The target is a PAS domain-containing protein from Nostocales.

Target sequence: MNIILSKAQETNISQKKSLTRHHPSKYGVIVFDYQLQIDHINQQAQTMTGWELHEAKGKIFTEILKVVEQKTLLNLENTIISTIQERATLYFHNGILLMAKNGNMISIASSTNSFKNNQNKLTGGVIVFWEAT

Starting binder sequence: SEEEAEKKVDEIRKEIVKAIEKYLKKNGKKVTMKKLKKFSVKEAKKILEKHGVKFNINPKEPEKGILLLIIVFDVDGIIFVIIIKIKLEEEN

Predicted structure:
């Protein structure tokens, strides 16, 4: 099974003024395969995590997307992995912190979608994350 | 091929964007976030189904007045992500 590069493009639509231009995305994207290994990350994901694509590709995604619960500082790695394997979606609207490679902490929201085959086995998935207020 | 898949993705993205733009222009100030979200998910689903791709659509409201439409789909084993950000504004 080959999971190859995703491209994430943000298209902005405004009711007041219609402006369709390519802008740097505010949304980090990680694409992972059935072994949870990174196939691709976009530029925003590289900026937020501090990992470049060539460094990140092939790593287990939790090695670069290191998140903790904001109130307890509990590592959420096992929770995220088990949820991906059990369910098709996982959403954190707030309350988690991303630990960047340089040690900076960023409050984020995230949405995870996984794909499964007819045997209910994980084939891959996507994580979209962004800075939360 | 990756190039053919990318062209299909771009076609799908343009169709979805055009449909949402047409909806906003036609309905003007009567558009609520609830109505926009419902239309956008329904129309994106219709377009993705027409193209025969496996997909997930995830509407999110990251902040007031913003609908973020996260669309993940599979074209020939390649996963693509489209993020459409729609801003609803009232003039002050």
């Amino acid at each position: 099974m080959n999971i190859i590069l995703s491209k994430a493009q943000e298209t902005n639509i405004s009711q007041k003024k219609s402006l369709t231009r390519h802008h740097p995305s505010k949304y980090g994207v990680i694409v992972f395969d059935y072994q949870l290994q990174i196939d691709h990350i976009n530029q925003q994901a590289q900026t937020m995590t501090g990992w470049e694509l060539h460094e990140a590709k092939g790593k287990i995604f939790t090695e670069i997307l290191k998140v903790v619960e904001q109130k307890t500082l509990l590592n959420l790695e096992n929770t995220i992995i088990s949820t991906i394997q059990e369910r098709a979606t996982l959403y954190f609207h707030n309350g988690i912190l991303l630990m960047a490679k340089n040690g900076n902490m960023i409050s984020i929201a995230s949405s995870t979608n996984s794909f499964k085959n007819n045997q209910n086995k994980l084939t891959g998935g996507v994580i979209v994350f962004w800075e939360a207020t | 091929s990756e190039e053919e898949a990318e062209k299909k993705v771009d076609e799908i993205r343009k169709e979805i964007v055009k449909a949402i733009e047409k909806y906003l222009k036609k309905n003007g100030k009567k558009v609520t976030m609830k109505k926009l979200k419902k239309f956008s998910v329904k129309e994106a689903k219709k377009i993705l189904e027409k193209h025969g791709v496996k997909f997930n659509i995830n509407p999110k409201e990251p902040e007031k007045g913003i609908l973020l439409l996260i669309i993940v789909f599979d074209v020939d084993g390649i996963i693509f992500v489209i993020i459409i950000k729609i801003k609803l504004e009232e003039e002050n």

All structures and binding effects here are model predictions, and experiments could show otherwise.

What is expected of D74I with I83L? Binder D74, on strand 2, has no steady target contact, while I83, on strand 3, pairs its backbone with target Q9 and T11 and rests against target Y27.

Binding is likely much improved, and this becomes the running best. I74 meets target F115, and L83 keeps the pairing while also reaching target E10 and V128. Both add nonpolar contact, so either may be responsible.

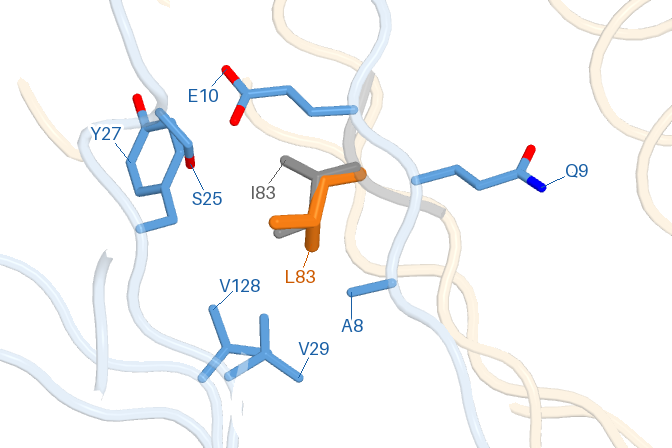
I83L is shown near target E10, Y27 and V128, with the old side chain gray, the new one orange and target residues blue. In every panel, a dashed line is a polar contact in that particular model; the description keeps to bonds found in a majority of the models.

Does K25E with L83V improve, impair or maintain binding? Binder K25, on helix 1, makes no lasting contact, and L83 touches target E10, Y27 and V128.

It likely impairs binding severely. E25 stays unengaged, and V83 keeps the backbone pairing but loses target V128. Valine may be too short, though the charge reversal could also matter.

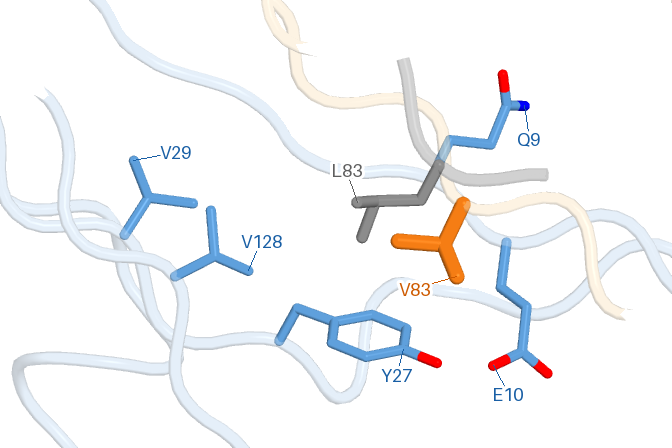
L83V is shown near target E10, Y27 and V128.

Is a variant with K25D and L83A, replacing the same free lysine and the leucine against target V128, a stronger or weaker binder?

It is predicted to be far weaker. D25 finds no partner, and A83 also falls short of target V128. Backbone pairing alone seems insufficient, although an acid at binder position 25 again clouds the comparison.

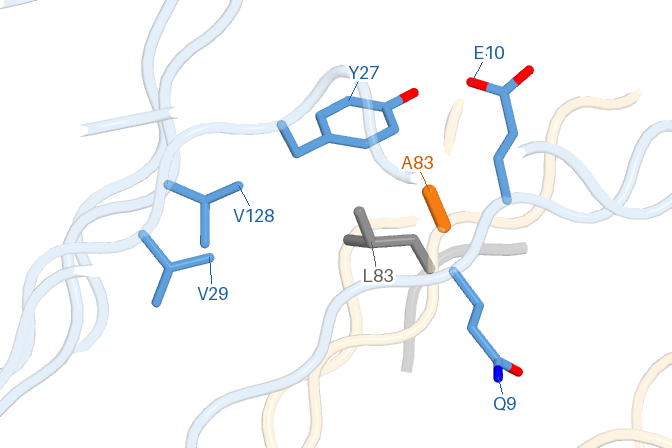
L83A is shown near target E10, Y27 and V128.

Would F55Y with K85M be a help, a hindrance or neither? Binder F55, on strand 1, grazes target F115. Binder K85, on strand 3, pairs with target T11 and I13 and lies near the like charge of target K26.

It is a large predicted hindrance. The variant has no reliably modelled placement, so contacts cannot explain the loss.

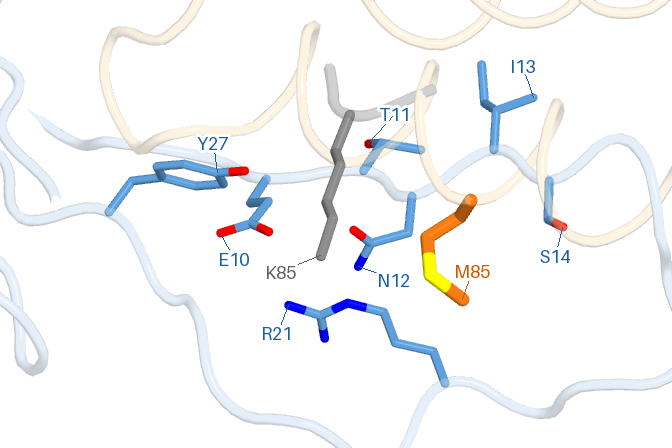
K85M is shown near target T11, N12 and I13, with the variant laid onto the earlier design's pose.

How should I79V with F80I compare with the running best? On binder strand 3, I79 nestles against target I3, V31, F115 and G124, while F80 only brushes target K7.

Binding is likely impaired. V79 gains backbone hydrogen bonds to target L5 and K7 but loses target G124, and I80 remains marginal. The smaller valine may fill this nonpolar patch less well.

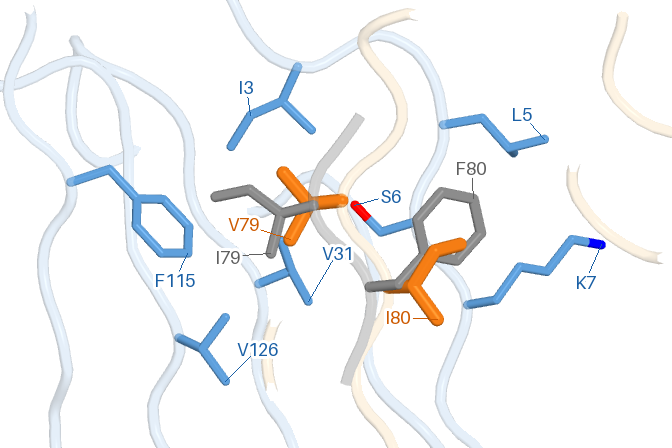
I79V and F80I are shown near target I3, K7, V31 and F115.

What might F55V with L68Y do to binding? Binder F55 skims target F115, and L68, on strand 2, lies against target Y27 and W130.

The pair likely impairs it greatly, and no trustworthy pose emerges. Tyrosine might crowd the target's aromatic rings, or losing F55 might unsettle the binder, but both are guesses.

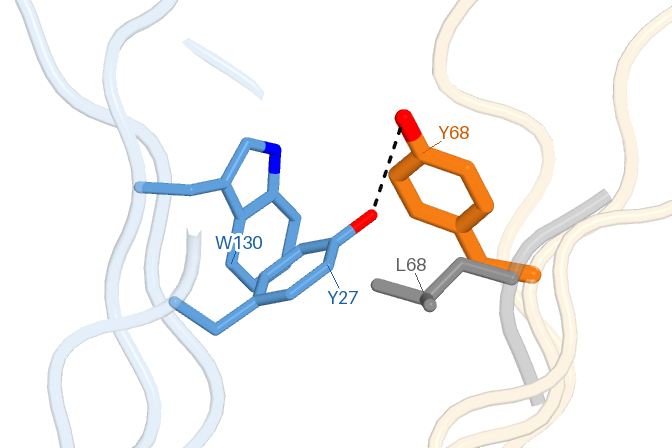
L68Y is shown near target Y27 and W130.

Do F80Y and K85E make a stronger or weaker binder? Binder F80 hardly reaches target K7, and K85 pairs with the target backbone close to positively charged target K26.

The prediction is stronger, and both substitutions join the running best. Y80 has no steady contact. E85 gives up the backbone pairing but forms a salt bridge with target K26 and a hydrogen bond to target Y27. Turning repulsion into attraction plausibly explains the gain.

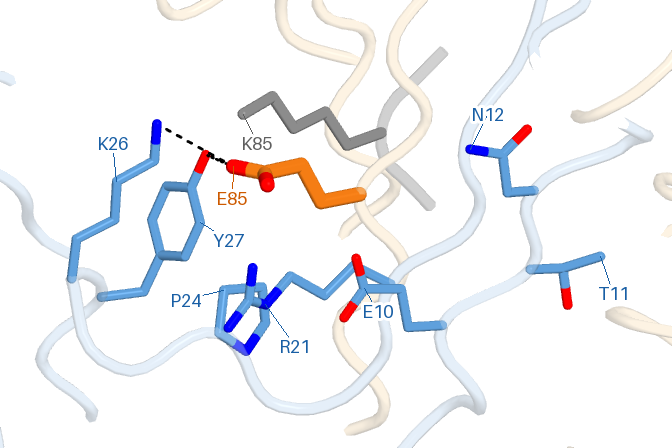
K85E is shown near target K26 and Y27.

What is the verdict on K25R with K87Y? Neither binder lysine, on helix 1 and strand 3 respectively, holds a steady contact in the running best.

Neither help nor hindrance is predicted, so they are not kept. The pose shifts, R25 stays free, and Y87 merely grazes target L5, K7 and K26, apparently adding little.

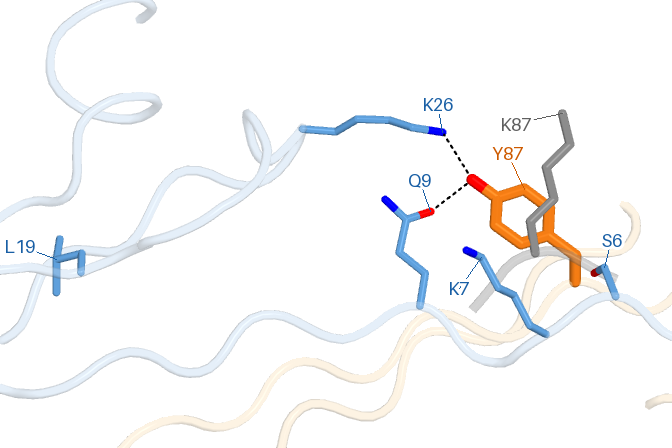
K87Y is shown near target K7 and K26.

What outcome is expected for L83A with E89V? Binder L83 presses on target Y27 and V128, and E89, farther along strand 3, brushes target K16.

Binding is likely much impaired. In a shifted pose, A83 bonds to the backbone of target Q9 but misses target V128, and V89 has no partner. With binder K25 intact this time, the case for a larger side chain at 83 grows.

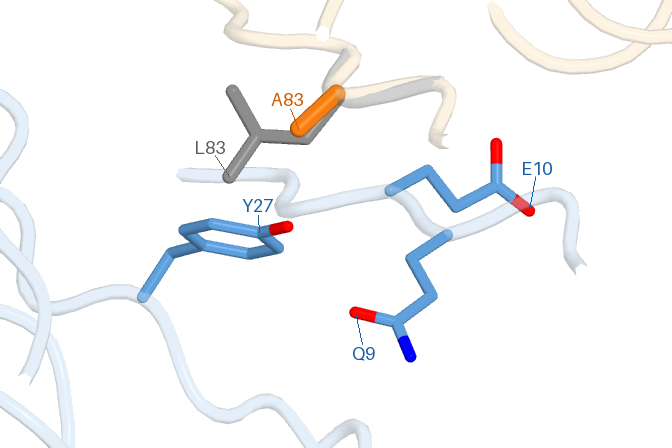
L83A is shown near target Q9 and Y27, with the old binder laid onto the new pose.

Will V31L with I66L improve, impair or maintain binding? Binder V31 is an unengaged loop residue, and I66, on strand 2, lightly touches target K26 and Y27.

It likely maintains binding, leaving the running best unchanged. Although the pose moves, both leucines behave like their predecessors, as might be expected of conservative changes outside the main contacts.

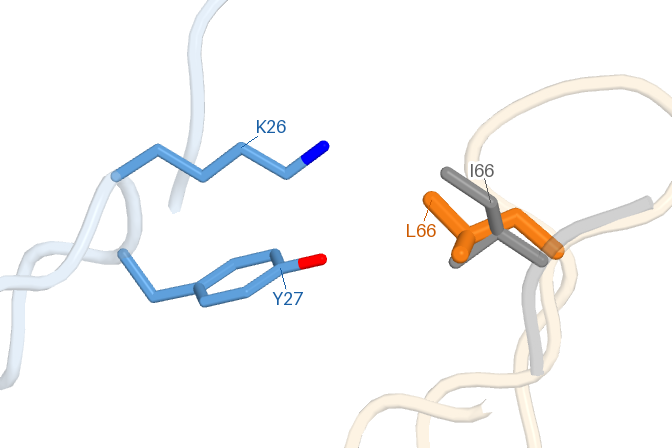
I66L is shown near target K26 and Y27, with the old binder laid onto the new pose.

Is the variant with L68V and V81N stronger or weaker? Binder L68 spans target Y27 and W130, while V81, on strand 3, sits on target V126.

It is modelled as far weaker, with an altered pose. V68 loses target W130, and N81 puts a polar amide against target A8 and V126. Lost packing and a poorly satisfied amide could both contribute.

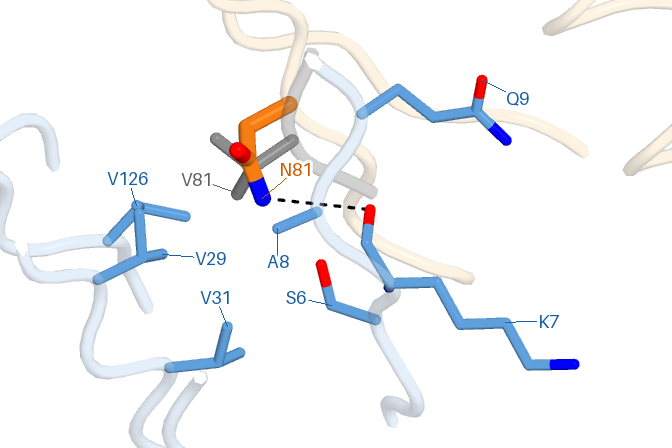
V81N is shown near target A8 and V126.

Do L68M and L88R help or hinder? Binder L68 contacts target Y27 and W130, whereas L88, on strand 3, has no stable partner.

They are a predicted hindrance. The pose shifts, yet M68 still touches both rings and R88 stays free, so the contacts offer no clear explanation.

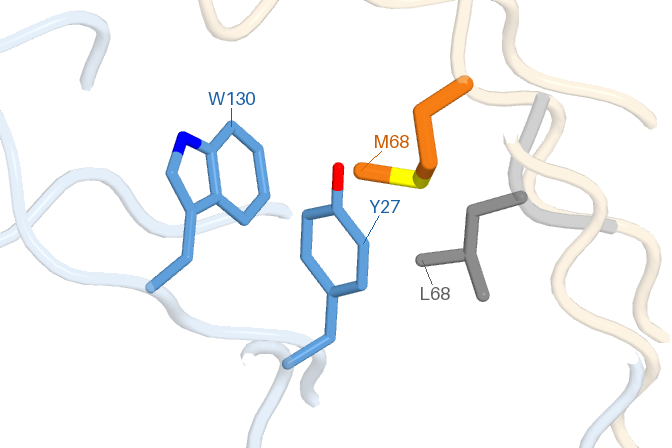
L68M is shown near target Y27 and W130.

How is N58V with E85Q expected to fare? Binder N58, on strand 1, hydrogen-bonds to target N113, and E85 engages target K26 and Y27.

Binding is likely much impaired. V58 cannot make the side-chain hydrogen bond. Q85 keeps target Y27, bonds to target N12 and regains backbone pairing with target T11 and I13, but lacks the salt bridge. Either polar loss could be costly.

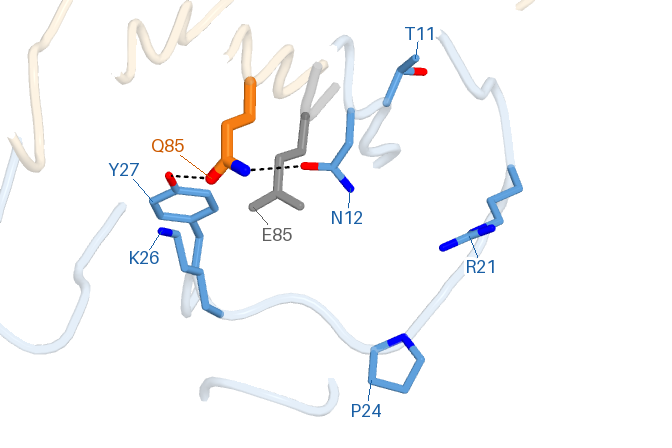
E85Q is shown near target N12, K26 and Y27.

What effect should F55M with I79F have? Binder F55 just reaches target F115, and I79 lies on target F115, G124 and G125.

The pair likely impairs binding. The pose changes, M55 makes no lasting contact, and F79 loses target G125. A rigid ring may fit here less well than isoleucine.

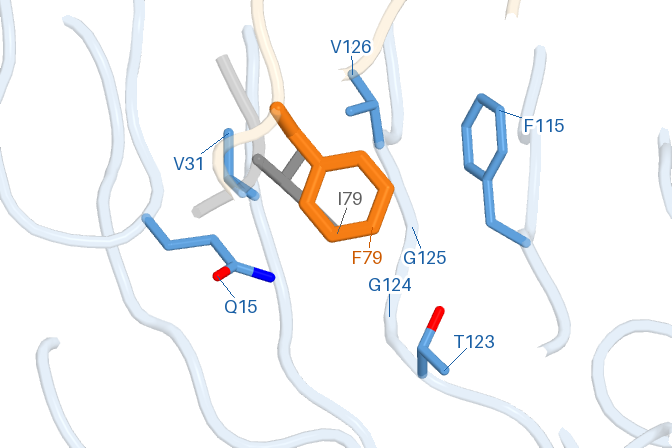
I79F is shown near target F115, G124 and G125.

Is I79F with L83I stronger or weaker than the running best? Binder I79 covers target F115, G124 and G125, and L83 covers target Y27 and V128.

It is computed to be weaker. Both keep their partners and F79 adds target V126, but as the pose shifts, binder K60 leaves target W130 and binder E63 loses its salt bridge to target K26. Side-chain shape may matter more than added contact.

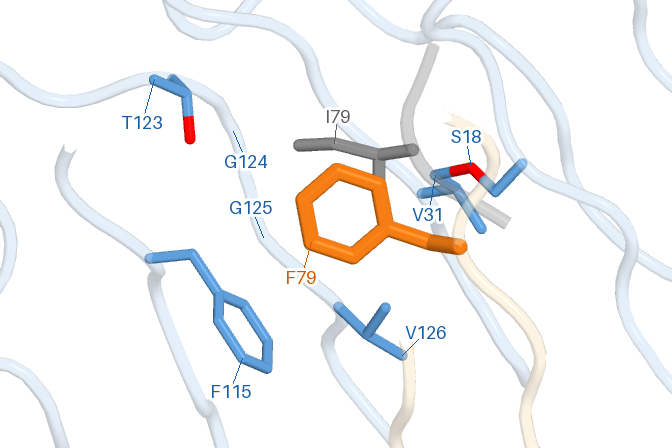
I79F is shown near target F115, G124 and V126.

Would K60R with I78E help, hinder or do neither? Binder K60, on strand 1, lies against target Y91 and W130, and I78, on strand 3, has no steady contact.

It is a predicted help and becomes the running best. In a shifted pose, R60 keeps both rings and hydrogen-bonds to target S111, while E78 forms a salt bridge with target K16. Arginine's flat, bond-donating tip suits such a site, but either substitution could drive the gain.

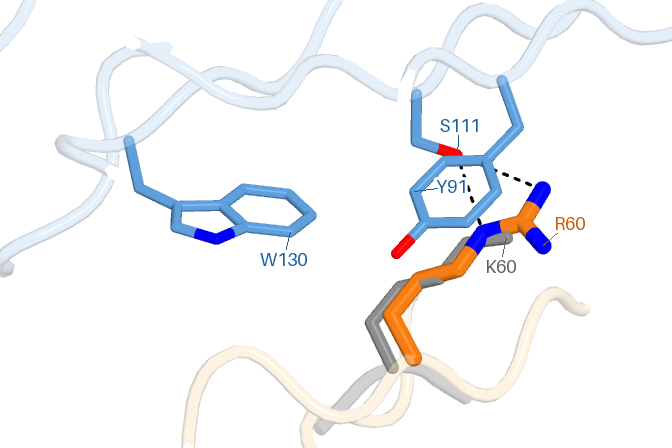
K60R is shown near target Y91, S111 and W130.

What is expected from R13H with E78N? Binder R13, on helix 1, forms a salt bridge with target E10 near the like-charged target R21, and E78 pairs with target K16.

Binding is likely comparable, so neither is kept. The pose moves, H13 hydrogen-bonds to target Q9, and N78 bonds to the backbone of target L5. These bonds may offset the lost salt bridges.

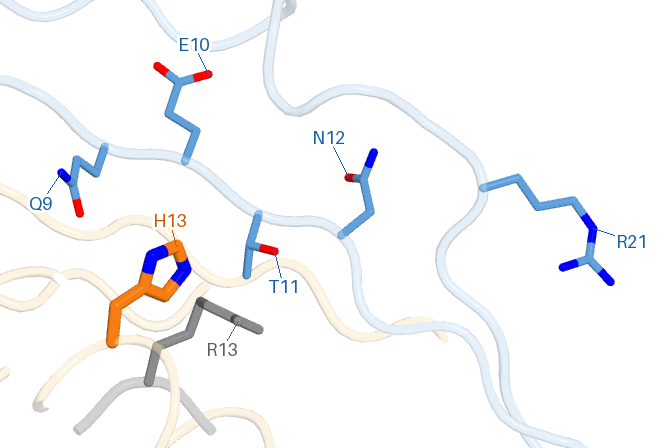
R13H is shown near target Q9, E10 and R21.

Does D10Y with R13K improve, impair or maintain binding? On binder helix 1, D10 is unengaged and R13 pairs with target E10.

It likely maintains binding and is not adopted. Neither Y10 nor K13 holds a steady contact, which suggests that this salt bridge is dispensable.

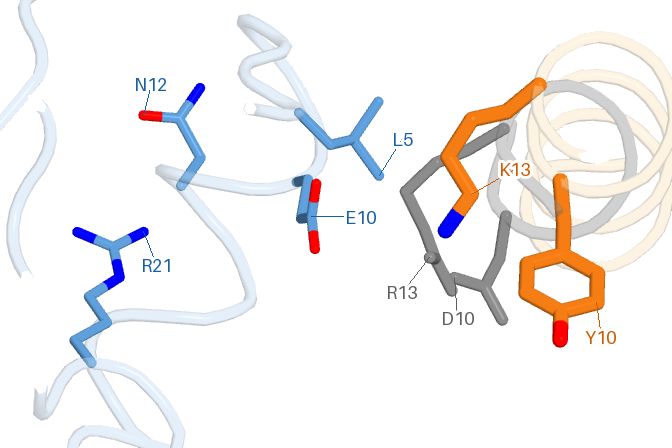
R13K and D10Y are shown near target E10 and R21.

Which design comes out best overall? It carries K60R, D74I, I78E, F80Y, I83L and K85E, and is predicted to bind far better than the start, with a confidently modelled interface.

Final binder sequence: SEEEAEKKVDEIRKEIVKAIEKYLKKNGKKVTMKKLKKFSVKEAKKILEKHGVKFNINPREPEKGILLLIIVFIVDGEIYVILIEIKLEEEN

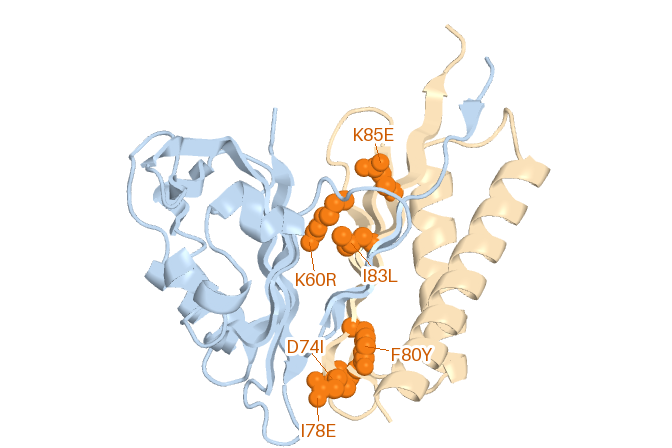
The whole final complex is shown with the target pale blue, the binder pale orange and the side chains that differ from the start as orange spheres.

What does this target want from a binder? The predictions favor a nonpolar sheet face, with binder L68 on target Y27 and W130, I74 and I79 on target F115, V81 on target V126, and L83 reaching target V128. Binder strand 3 also pairs with the target's N-terminal segment, though that pairing varies between poses and seems less telling than side-chain fit.

Around this core, the predictions favor N58 bonding to target N113, arginine at binder position 60 beside target Y91, S111 and W130, and glutamate at 85 near target K26 and Y27. Binder positions 13 and 78 appear more tolerant. The models argue against shrinking L83, replacing F55, L68 or I79, making V81 polar, or removing the charge of E85, with the caution that every substitution was tried alongside another.